The starting design was an 85-residue minibinder that laid its helix against an acetyltransferase (GNAT) family protein from Streptomycetaceae, with two of its strands reaching the edge of the site. All structures and binding effects described here were computed, and none was measured.

Target sequence: MTLDPLTAAPDDALLAEITGVYASNPDFHRISGDFPDPHDVRPEQVAASLNAELVQPTAEFLLAREDGVLVGVAATLGEHPDPIDPYPWLGLLLVHGDHRRQGHGRRIVALVEERFRAAGRDGLRLAVLDGNTAALAFWRAQGYRVIDHRPDRQQFRPCSVFHKEL

Starting binder sequence: MKELEKKLGPEVYLKKEIVGKTKKGKKKKVKYTLTNYFRDKDGKEYSIEVSSIMEEGDTYKELELIFKLKKKLKEFAKKNNIKIN

Backbone model:
Amino acid sequence: MTLDPLTAAPDDALLAEITGVYASNPDFHRISGDFPDPHDVRPEQVAASLNAELVQPTAEFLLAREDGVLVGVAATLGEHPDPIDPYPWLGLLLVHGDHRRQGHGRRIVALVEERFRAAGRDGLRLAVLDGNTAALAFWRAQGYRVIDHRPDRQQFRPCSVFHKEL
Amino acid sequence: MKELEKKLGPEVYLKKEIVGKTKKGKKKKVKYTLTNYFRDKDGKEYSIEVSSIMEEGDTYKELELIFKLKKKLKEFAKKNNIKIN
């Protein structure tokens, strides 16, 4: 598995691949509410989501490939906007729906962690909506622990904040 | 629209200026400007700015401008021996 950052605005073909990963995750979008129709995710909506993810200078969008196939994506933030928080954050992890239950999520997380460890970072944080019980279980299995409970910034829904030492 | 918490990194400001429109369409032309303000560990301030003229709502052109900012920031950091986390 390779994990590489998006280094330029995606062309139409790459944007279609990324859109395929988003569109294959309707249950995630139904829970998150980030897309108006979880079953009709379109490339222009994904481009707008990338704008929002990537506007921060230390934000990256990472492409996970296995045998040339885009199997997942991750969005990371090197510098949290709250100056009290000195840790990097994982803002998004999606595994392509056709490639689930093959350990790709765990492998992507391991590669993200190594990327930050190699950059000298001491920990990694993320937030999970409390209603997303599968994600809560997943992150606990990766060795993350809950350190705080906060509402999400956009819809004020209850979230668990996870932390792992690197 | 100014957020004042400055470190080397996160402060990006958006400016959108209507600069025209198509005479036969209802689309506006906008100058979209992204400015990143940051400080080094000694408190010295820096700014990096990119701009582009585009049709309002062109999400692909907006994304291209974001990557132009990121490229300029990396080049600036390398030239000035500044580490960006």

On the binder helix, Thr59, Glu62, Leu63 and Ile66 gathered around Asn51 in a target helix. Binder Leu63, Glu64 and Phe67 met the target loop running from Leu6 to Pro10. Farther along, binder Lys70 hydrogen-bonded to the target backbone, while binder Val12, Asn36 and Leu73 lay against target Pro57. Each trial was compared with the reference, the best design up to that point.

The first trial swapped Thr59→Ser in the binder helix. The threonine had touched target Ala48 and made a backbone hydrogen bond to Asn51. The predicted effect was positive, and this design became the reference. Serine kept both interactions and added target Ala47, while binder Tyr60 gained contact with target Glu44 and Ala47, including a hydrogen bond to the Glu44 backbone. Removing threonine's β-branch, which is awkward in a helix, may have let this turn settle against the target.

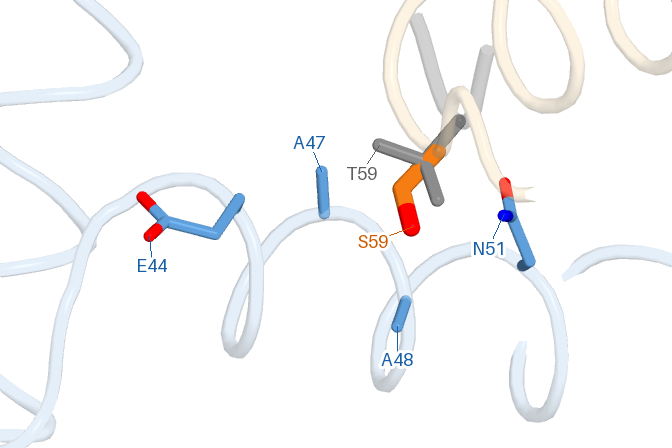
Thr59→Ser beside target Glu44, Ala47, Ala48 and Asn51, with the old side chain gray, the new one orange and target residues blue. These views use one predicted model apiece and draw its polar contacts as dashes; the text counts only contacts that most of the models share.

Trial 2 combined Tyr60→Lys and Leu63→Phe in the helix. The tyrosine had lain against target Leu15, Pro43, Glu44 and Ala47, and the leucine against Pro10, Leu50 and Asn51. Predicted affinity was much lower, so both were discarded. Lys60 made no lasting contact. Phe63 added target Ala9 and Ala47 but lacked the backbone hydrogen bond to Asn51, and binder Ser59 lost both target alanines. Either the missing ring at 60 or extra bulk at 63 could have unseated the helix.

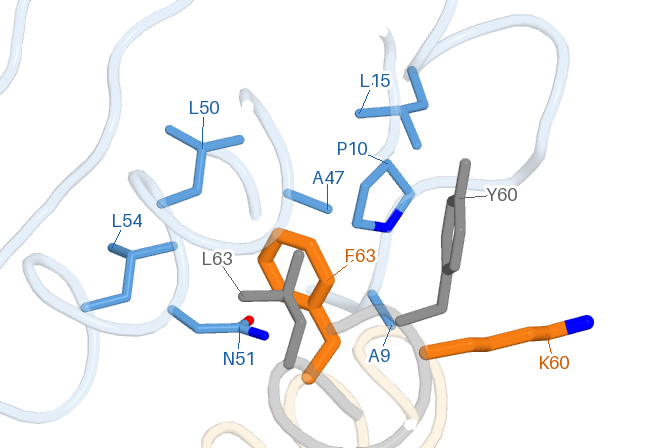
Tyr60→Lys and Leu63→Phe with target Ala9, Pro10, Leu15, Ala47, Leu50 and Asn51.

In trial 3, Glu62→Met replaced a helix residue that hydrogen-bonded to target Asn51. Predicted affinity was higher, and the swap entered the reference. Methionine rested against Asn51 without the hydrogen bond. An uncharged side chain probably covered this spot at less cost than a carboxylate, which must shed water to approach it.

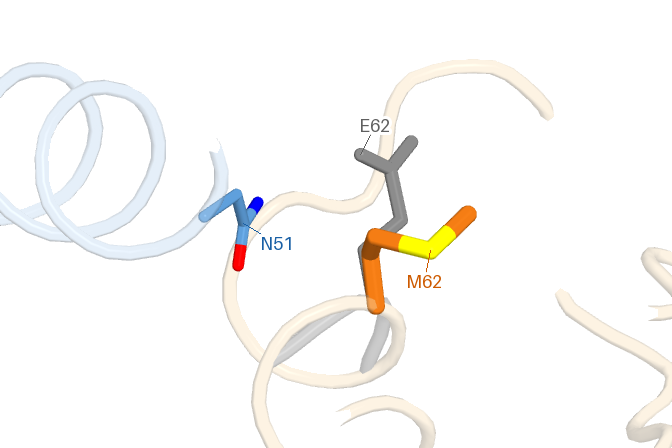
Glu62→Met next to target Asn51.

Trial 4 made two swaps in the third strand, Asn36→Tyr and Tyr37→Lys. The asparagine had only grazed target Pro57, and the tyrosine had been out of contact. The pair had a positive predicted effect and was carried forward. Tyr36 lay against target Gln56 and Pro57 and hydrogen-bonded to the Val55 backbone, while Lys37 stayed off the target. Binder Val12 also gained target Gln56, and binder Asn85 formed a hydrogen bond to target Glu79. A ring tipped with a hydroxyl suits a proline flanked by exposed backbone, although the two swaps were not tested separately.

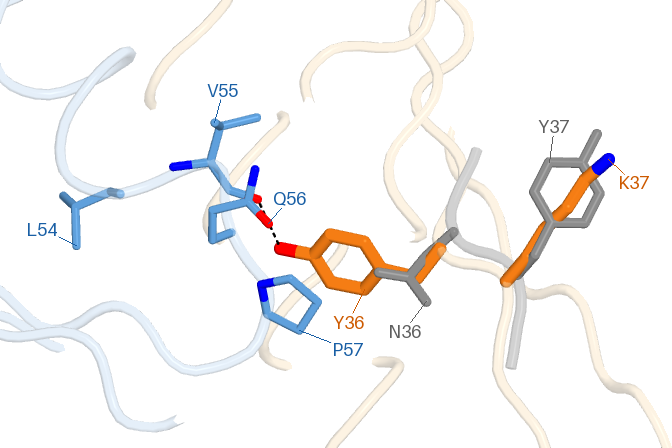
Asn36→Tyr and Tyr37→Lys with target Leu54, Val55, Gln56 and Pro57.

Trial 5 tried Ser47→Glu in the fourth strand, where the serine did not reach the target. The predicted effect was neutral, and the reference stood. Glutamate made no contact either, so its charge apparently had little bearing on the interface.

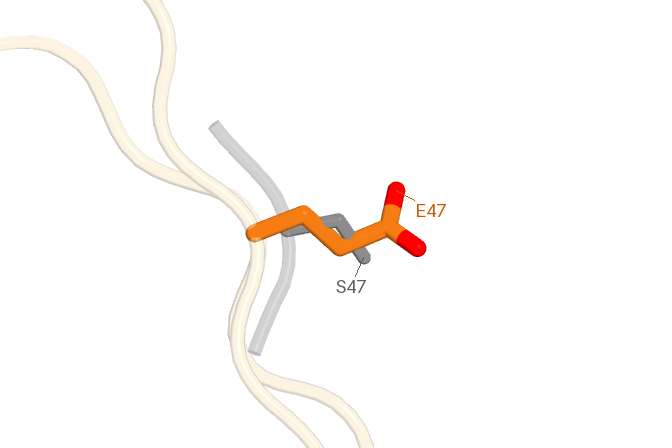
Ser47→Glu, with no target residue near enough to draw.

Trial 6 paired Leu4→Tyr in the first strand with Glu11→Gly in a loop, both at positions without target contacts. Predicted affinity stayed about level, and neither was kept. The new residues also stayed clear of the target. Binder Val12 and Tyr36 lost touch with target Gln56, suggesting that those contacts contributed little.

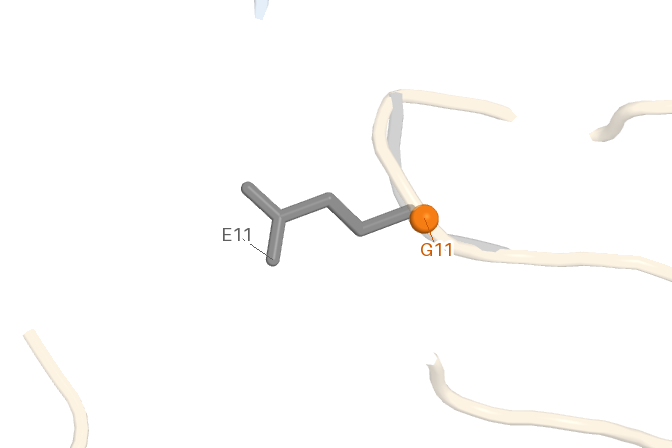
Glu11→Gly, with no target residue close by.

Ser52→Met, in trial 7, changed another fourth-strand residue lying away from the target. It made no appreciable difference to predicted affinity and was set aside. Even the longer methionine found no target surface to cover.

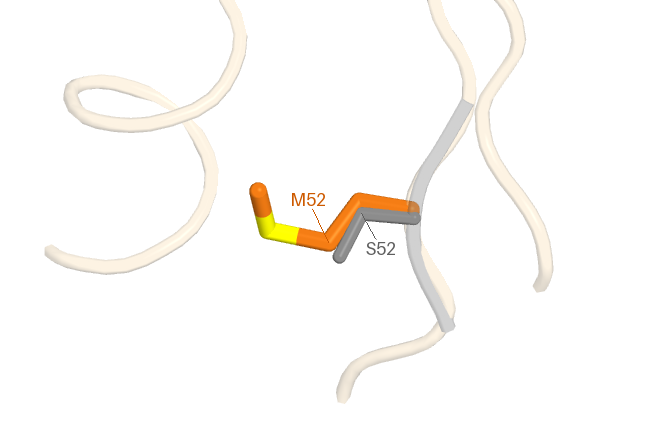
Ser52→Met, too far from the target for any of its residues to appear.

Trial 8 replaced two lysines that had no target partners, with Lys29→Leu in the third strand and Lys68→Glu in the helix. The predicted effect was negligible, leaving the reference unchanged. Neither replacement engaged the target, though binder Leu63 lost its packing against target Asn51. Positive charge seemed dispensable at these positions.

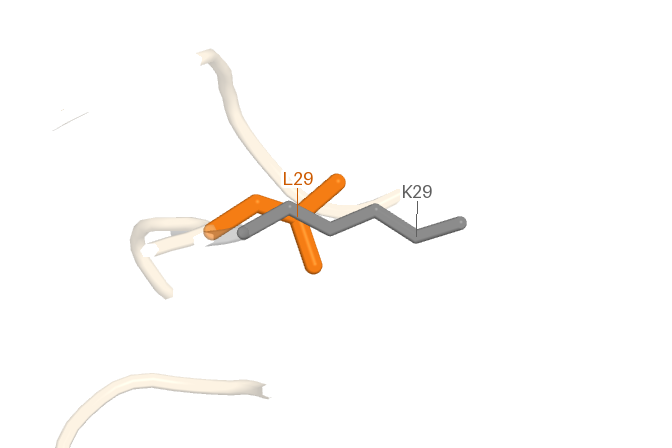
Lys29→Leu, with no target residue in range.

Trial 9 introduced Ile66→Pro within the helix, where isoleucine covered target Asn51, Leu54 and Val55. The predicted effect was strongly negative, and isoleucine was retained. Proline touched the same three residues, but the surrounding interface shifted. Binder Leu8 and Val12 met target Val55, and binder Lys70 pressed against target Pro57. Meanwhile, binder Tyr36 lost its hydrogen bond and its contact with target Gln56, and binder Ser59 lost target Ala47. Proline cannot donate a backbone hydrogen bond, so it probably distorted the helix that held most of the contacting side chains.

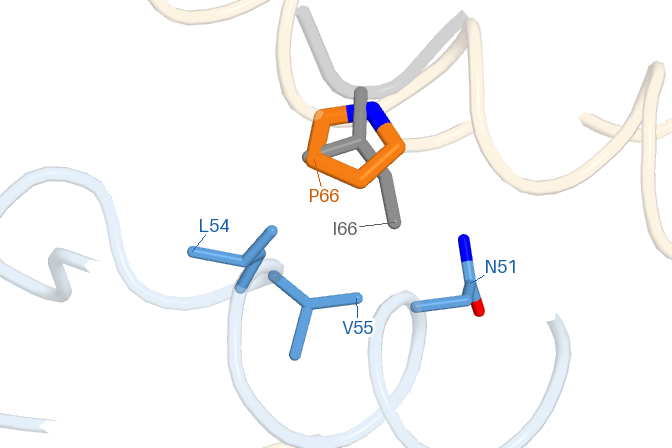
Ile66→Pro facing target Asn51, Leu54 and Val55.

Trial 10 brought together Met62→Leu and Glu64→Ile, at helix positions touching target Asn51 and Ala9, respectively. Predicted affinity was essentially unchanged, so the pair was not adopted. Each replacement kept its predecessor's partner. Leucine appeared to supply much the same nonpolar cover as methionine, and the contact with Ala9 did not seem to need an acid.

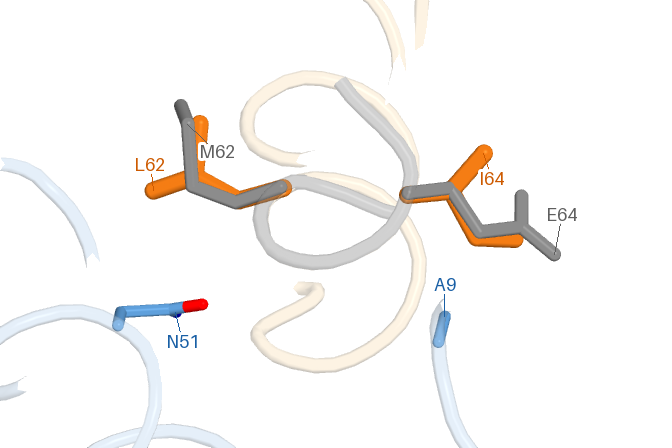
Met62→Leu and Glu64→Ile beside target Asn51 and Ala9.

In trial 11, Lys70→Glu reversed a charge on the helix. The lysine had leaned on target Leu54 and hydrogen-bonded to the backbone of Leu54, Gln56, Pro57 and Ala59. Predicted affinity came out lower, and lysine stayed. Glutamate held none of these contacts, and binder Tyr36 lost its hydrogen bond to target Val55 along with its contact with Gln56. The target's turn likely presents a cluster of carbonyl oxygens, which welcomes an ammonium group and repels a carboxylate.

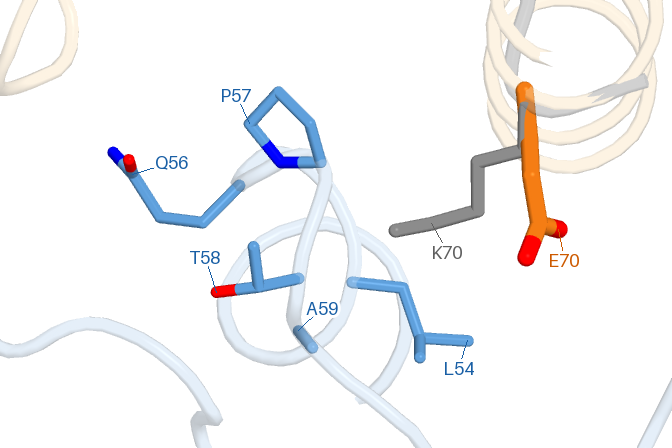
Lys70→Glu at the target segment comprising Leu54, Gln56, Pro57, Thr58 and Ala59.

Trial 12 exchanged two rings on the helix, Tyr60→His and Phe67→Trp. In the current reference, the tyrosine lay against target Ala9 and Pro10 and hydrogen-bonded to the Pro10 backbone. The phenylalanine spanned target Leu6, Thr7, Ala8, Ala9 and Leu54. Together the swaps had a negative predicted effect and were dropped. His60 kept the hydrogen bond but lost the packing, Trp67 kept all of phenylalanine's partners, and binder Tyr36 lost target Gln56. The smaller, more polar histidine may have covered the loop poorly, though a cost from tryptophan's bulk could not be excluded.

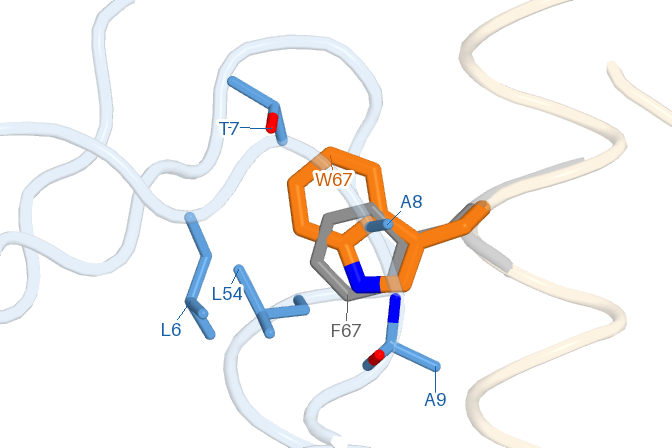
Phe67→Trp with target Leu6, Thr7, Ala8, Ala9 and Leu54.

Trial 13 tested Met54→Phe at a fourth-strand position that had no target contact. Predicted affinity held about steady, and methionine remained. The ring did not reach the target either, which probably explained the lack of effect.

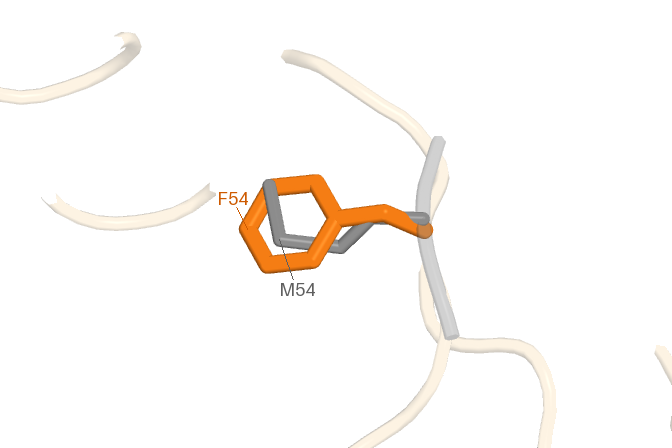
Met54→Phe, with no target residue near enough to show.

Trial 14 combined Leu34→Tyr in the third strand with Met62→Ala in the helix. The leucine had brushed target Val55, and the methionine had covered Asn51. The result was lower predicted affinity, and neither swap was kept. Tyr34 lay against target Val55 and hydrogen-bonded to Asn51, but Ala62 scarcely reached Asn51, and binder Leu63 lost its backbone hydrogen bond to it. Lost cover at 62 may have outweighed the new contacts, or the tyrosine may itself have disturbed the arrangement around Asn51.

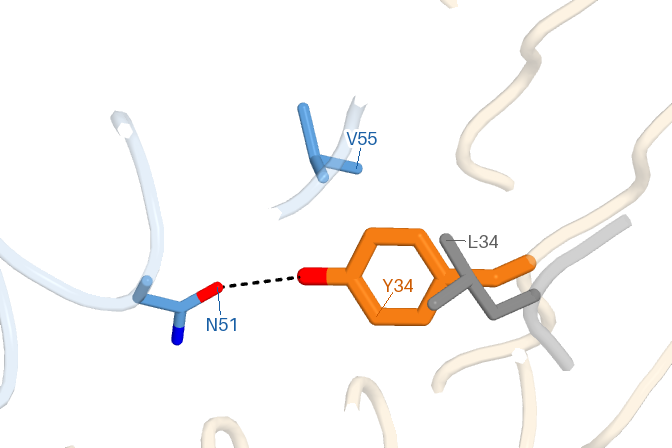
Leu34→Tyr near target Asn51 and Val55.

Trial 15 made the single swap Phe67→Ile, removing the ring that spanned target Leu6 through Ala9 and Leu54. The predicted effect was roughly nil, and phenylalanine stayed in the reference. Isoleucine touched only target Ala8 and Ala9. Binder Leu63 also lost its packing against target Asn51, and binder Asn85 its hydrogen bond to target Glu79. These losses did not account for the even result, though a smaller hydrophobic contact with the two alanines may have sufficed.

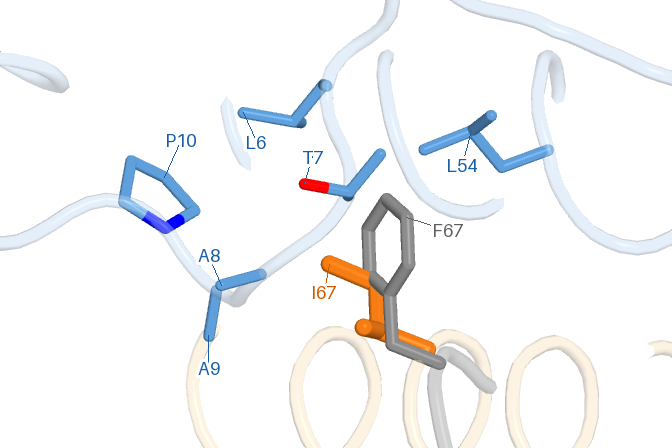
Phe67→Ile beside target Leu6, Thr7, Ala8, Ala9, Pro10 and Leu54.

Ser59→Leu, in trial 16, enlarged the helix residue that touched target Ala47 and Ala48 and made a backbone hydrogen bond to Asn51. Predicted affinity was about the same, so serine was retained. Leucine preserved all these interactions, and binder Asn85 gained contact with target Arg121. Small size was therefore unlikely to explain serine's advantage over threonine. Serine and leucine both lack a β-branch, which may have mattered more.

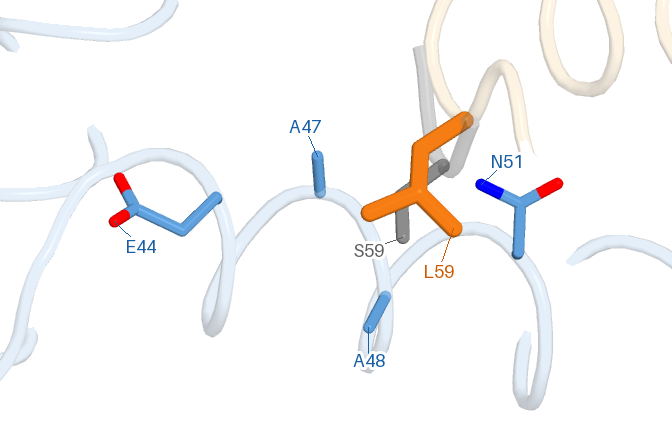
Ser59→Leu with target Glu44, Ala47, Ala48 and Asn51.

Trial 17 swapped Tyr60→Trp, where the tyrosine covered target Ala9 and Pro10 and hydrogen-bonded to the Pro10 backbone. The predicted effect was neutral, and the swap was not carried forward. Tryptophan kept the hydrogen bond and the Ala9 contact, though it no longer lay against Pro10. Either large ring with a hydrogen-bond donor seemed able to serve here.

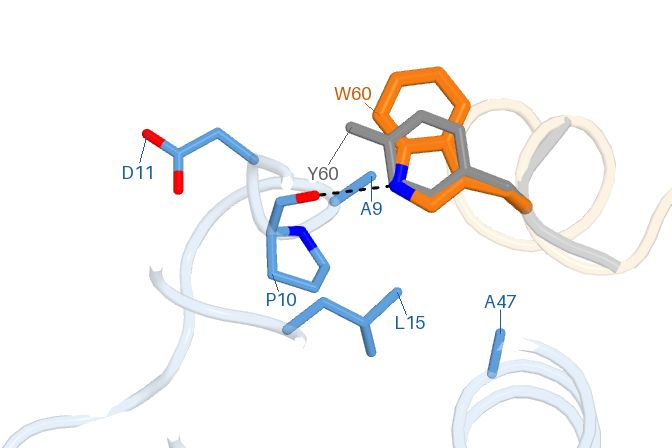
Tyr60→Trp near target Ala9, Pro10, Asp11, Leu15 and Ala47.

Trial 18 tried Phe67→Asn at the helix position facing target Leu6 through Ala9 and Leu54. Predicted affinity was lower, and the reference stood. Asparagine touched only target Ala8. Since isoleucine had been tolerated, the likely problem was a short, polar side chain on a largely nonpolar patch, with asparagine's weak preference for helices possibly adding to the cost.

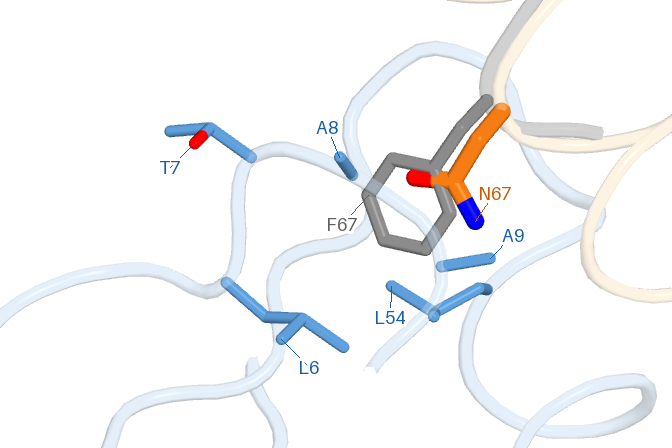
Phe67→Asn beside target Leu6, Thr7, Ala8, Ala9 and Leu54.

The best design overall was the one from trial 4, carrying Asn36→Tyr, Tyr37→Lys, Thr59→Ser and Glu62→Met. Its predicted affinity was much higher than the starting design's, and its interface was modelled with confidence.

Final binder sequence: MKELEKKLGPEVYLKKEIVGKTKKGKKKKVKYTLTYKFRDKDGKEYSIEVSSIMEEGDSYKMLELIFKLKKKLKEFAKKNNIKIN

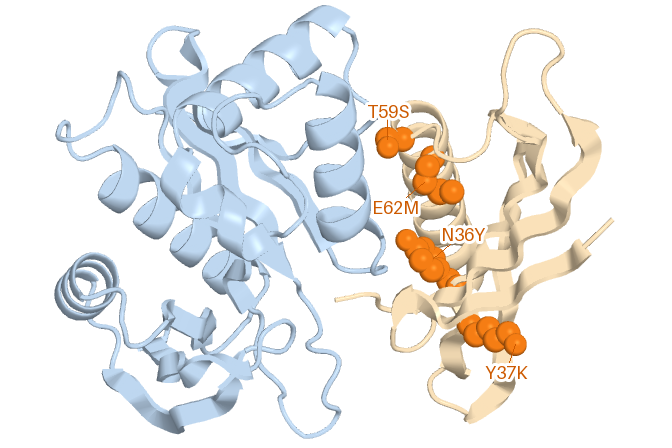
The whole final complex, with the target pale blue, the binder pale orange and the side chains that differ from the start shown as orange spheres.

For this target, the predictions favored an unbroken binder helix carrying most of the interface at positions 59, 60, 62, 63, 66, 67 and 70. Around target Asn51, they favored serine or leucine over threonine at 59 and a sizeable nonpolar residue such as methionine or leucine at 62, with Leu63 and Ile66 retained. Against the target's Leu6 to Pro10 loop, they favored tyrosine or tryptophan at 60 and a hydrophobic residue such as phenylalanine or isoleucine at 67. At the turn around target Pro57, they favored Lys70 donating hydrogen bonds to the backbone, supported by Tyr36, which was introduced only together with Lys37.

The predictions argued against proline at 66, an acid at 70 and a short polar residue at 67. They also disfavored Lys60 with Phe63, His60 with Trp67, and Tyr34 with Ala62, although the cost could not be assigned within those pairs. Trials confined to positions away from the target left predicted affinity about where it was.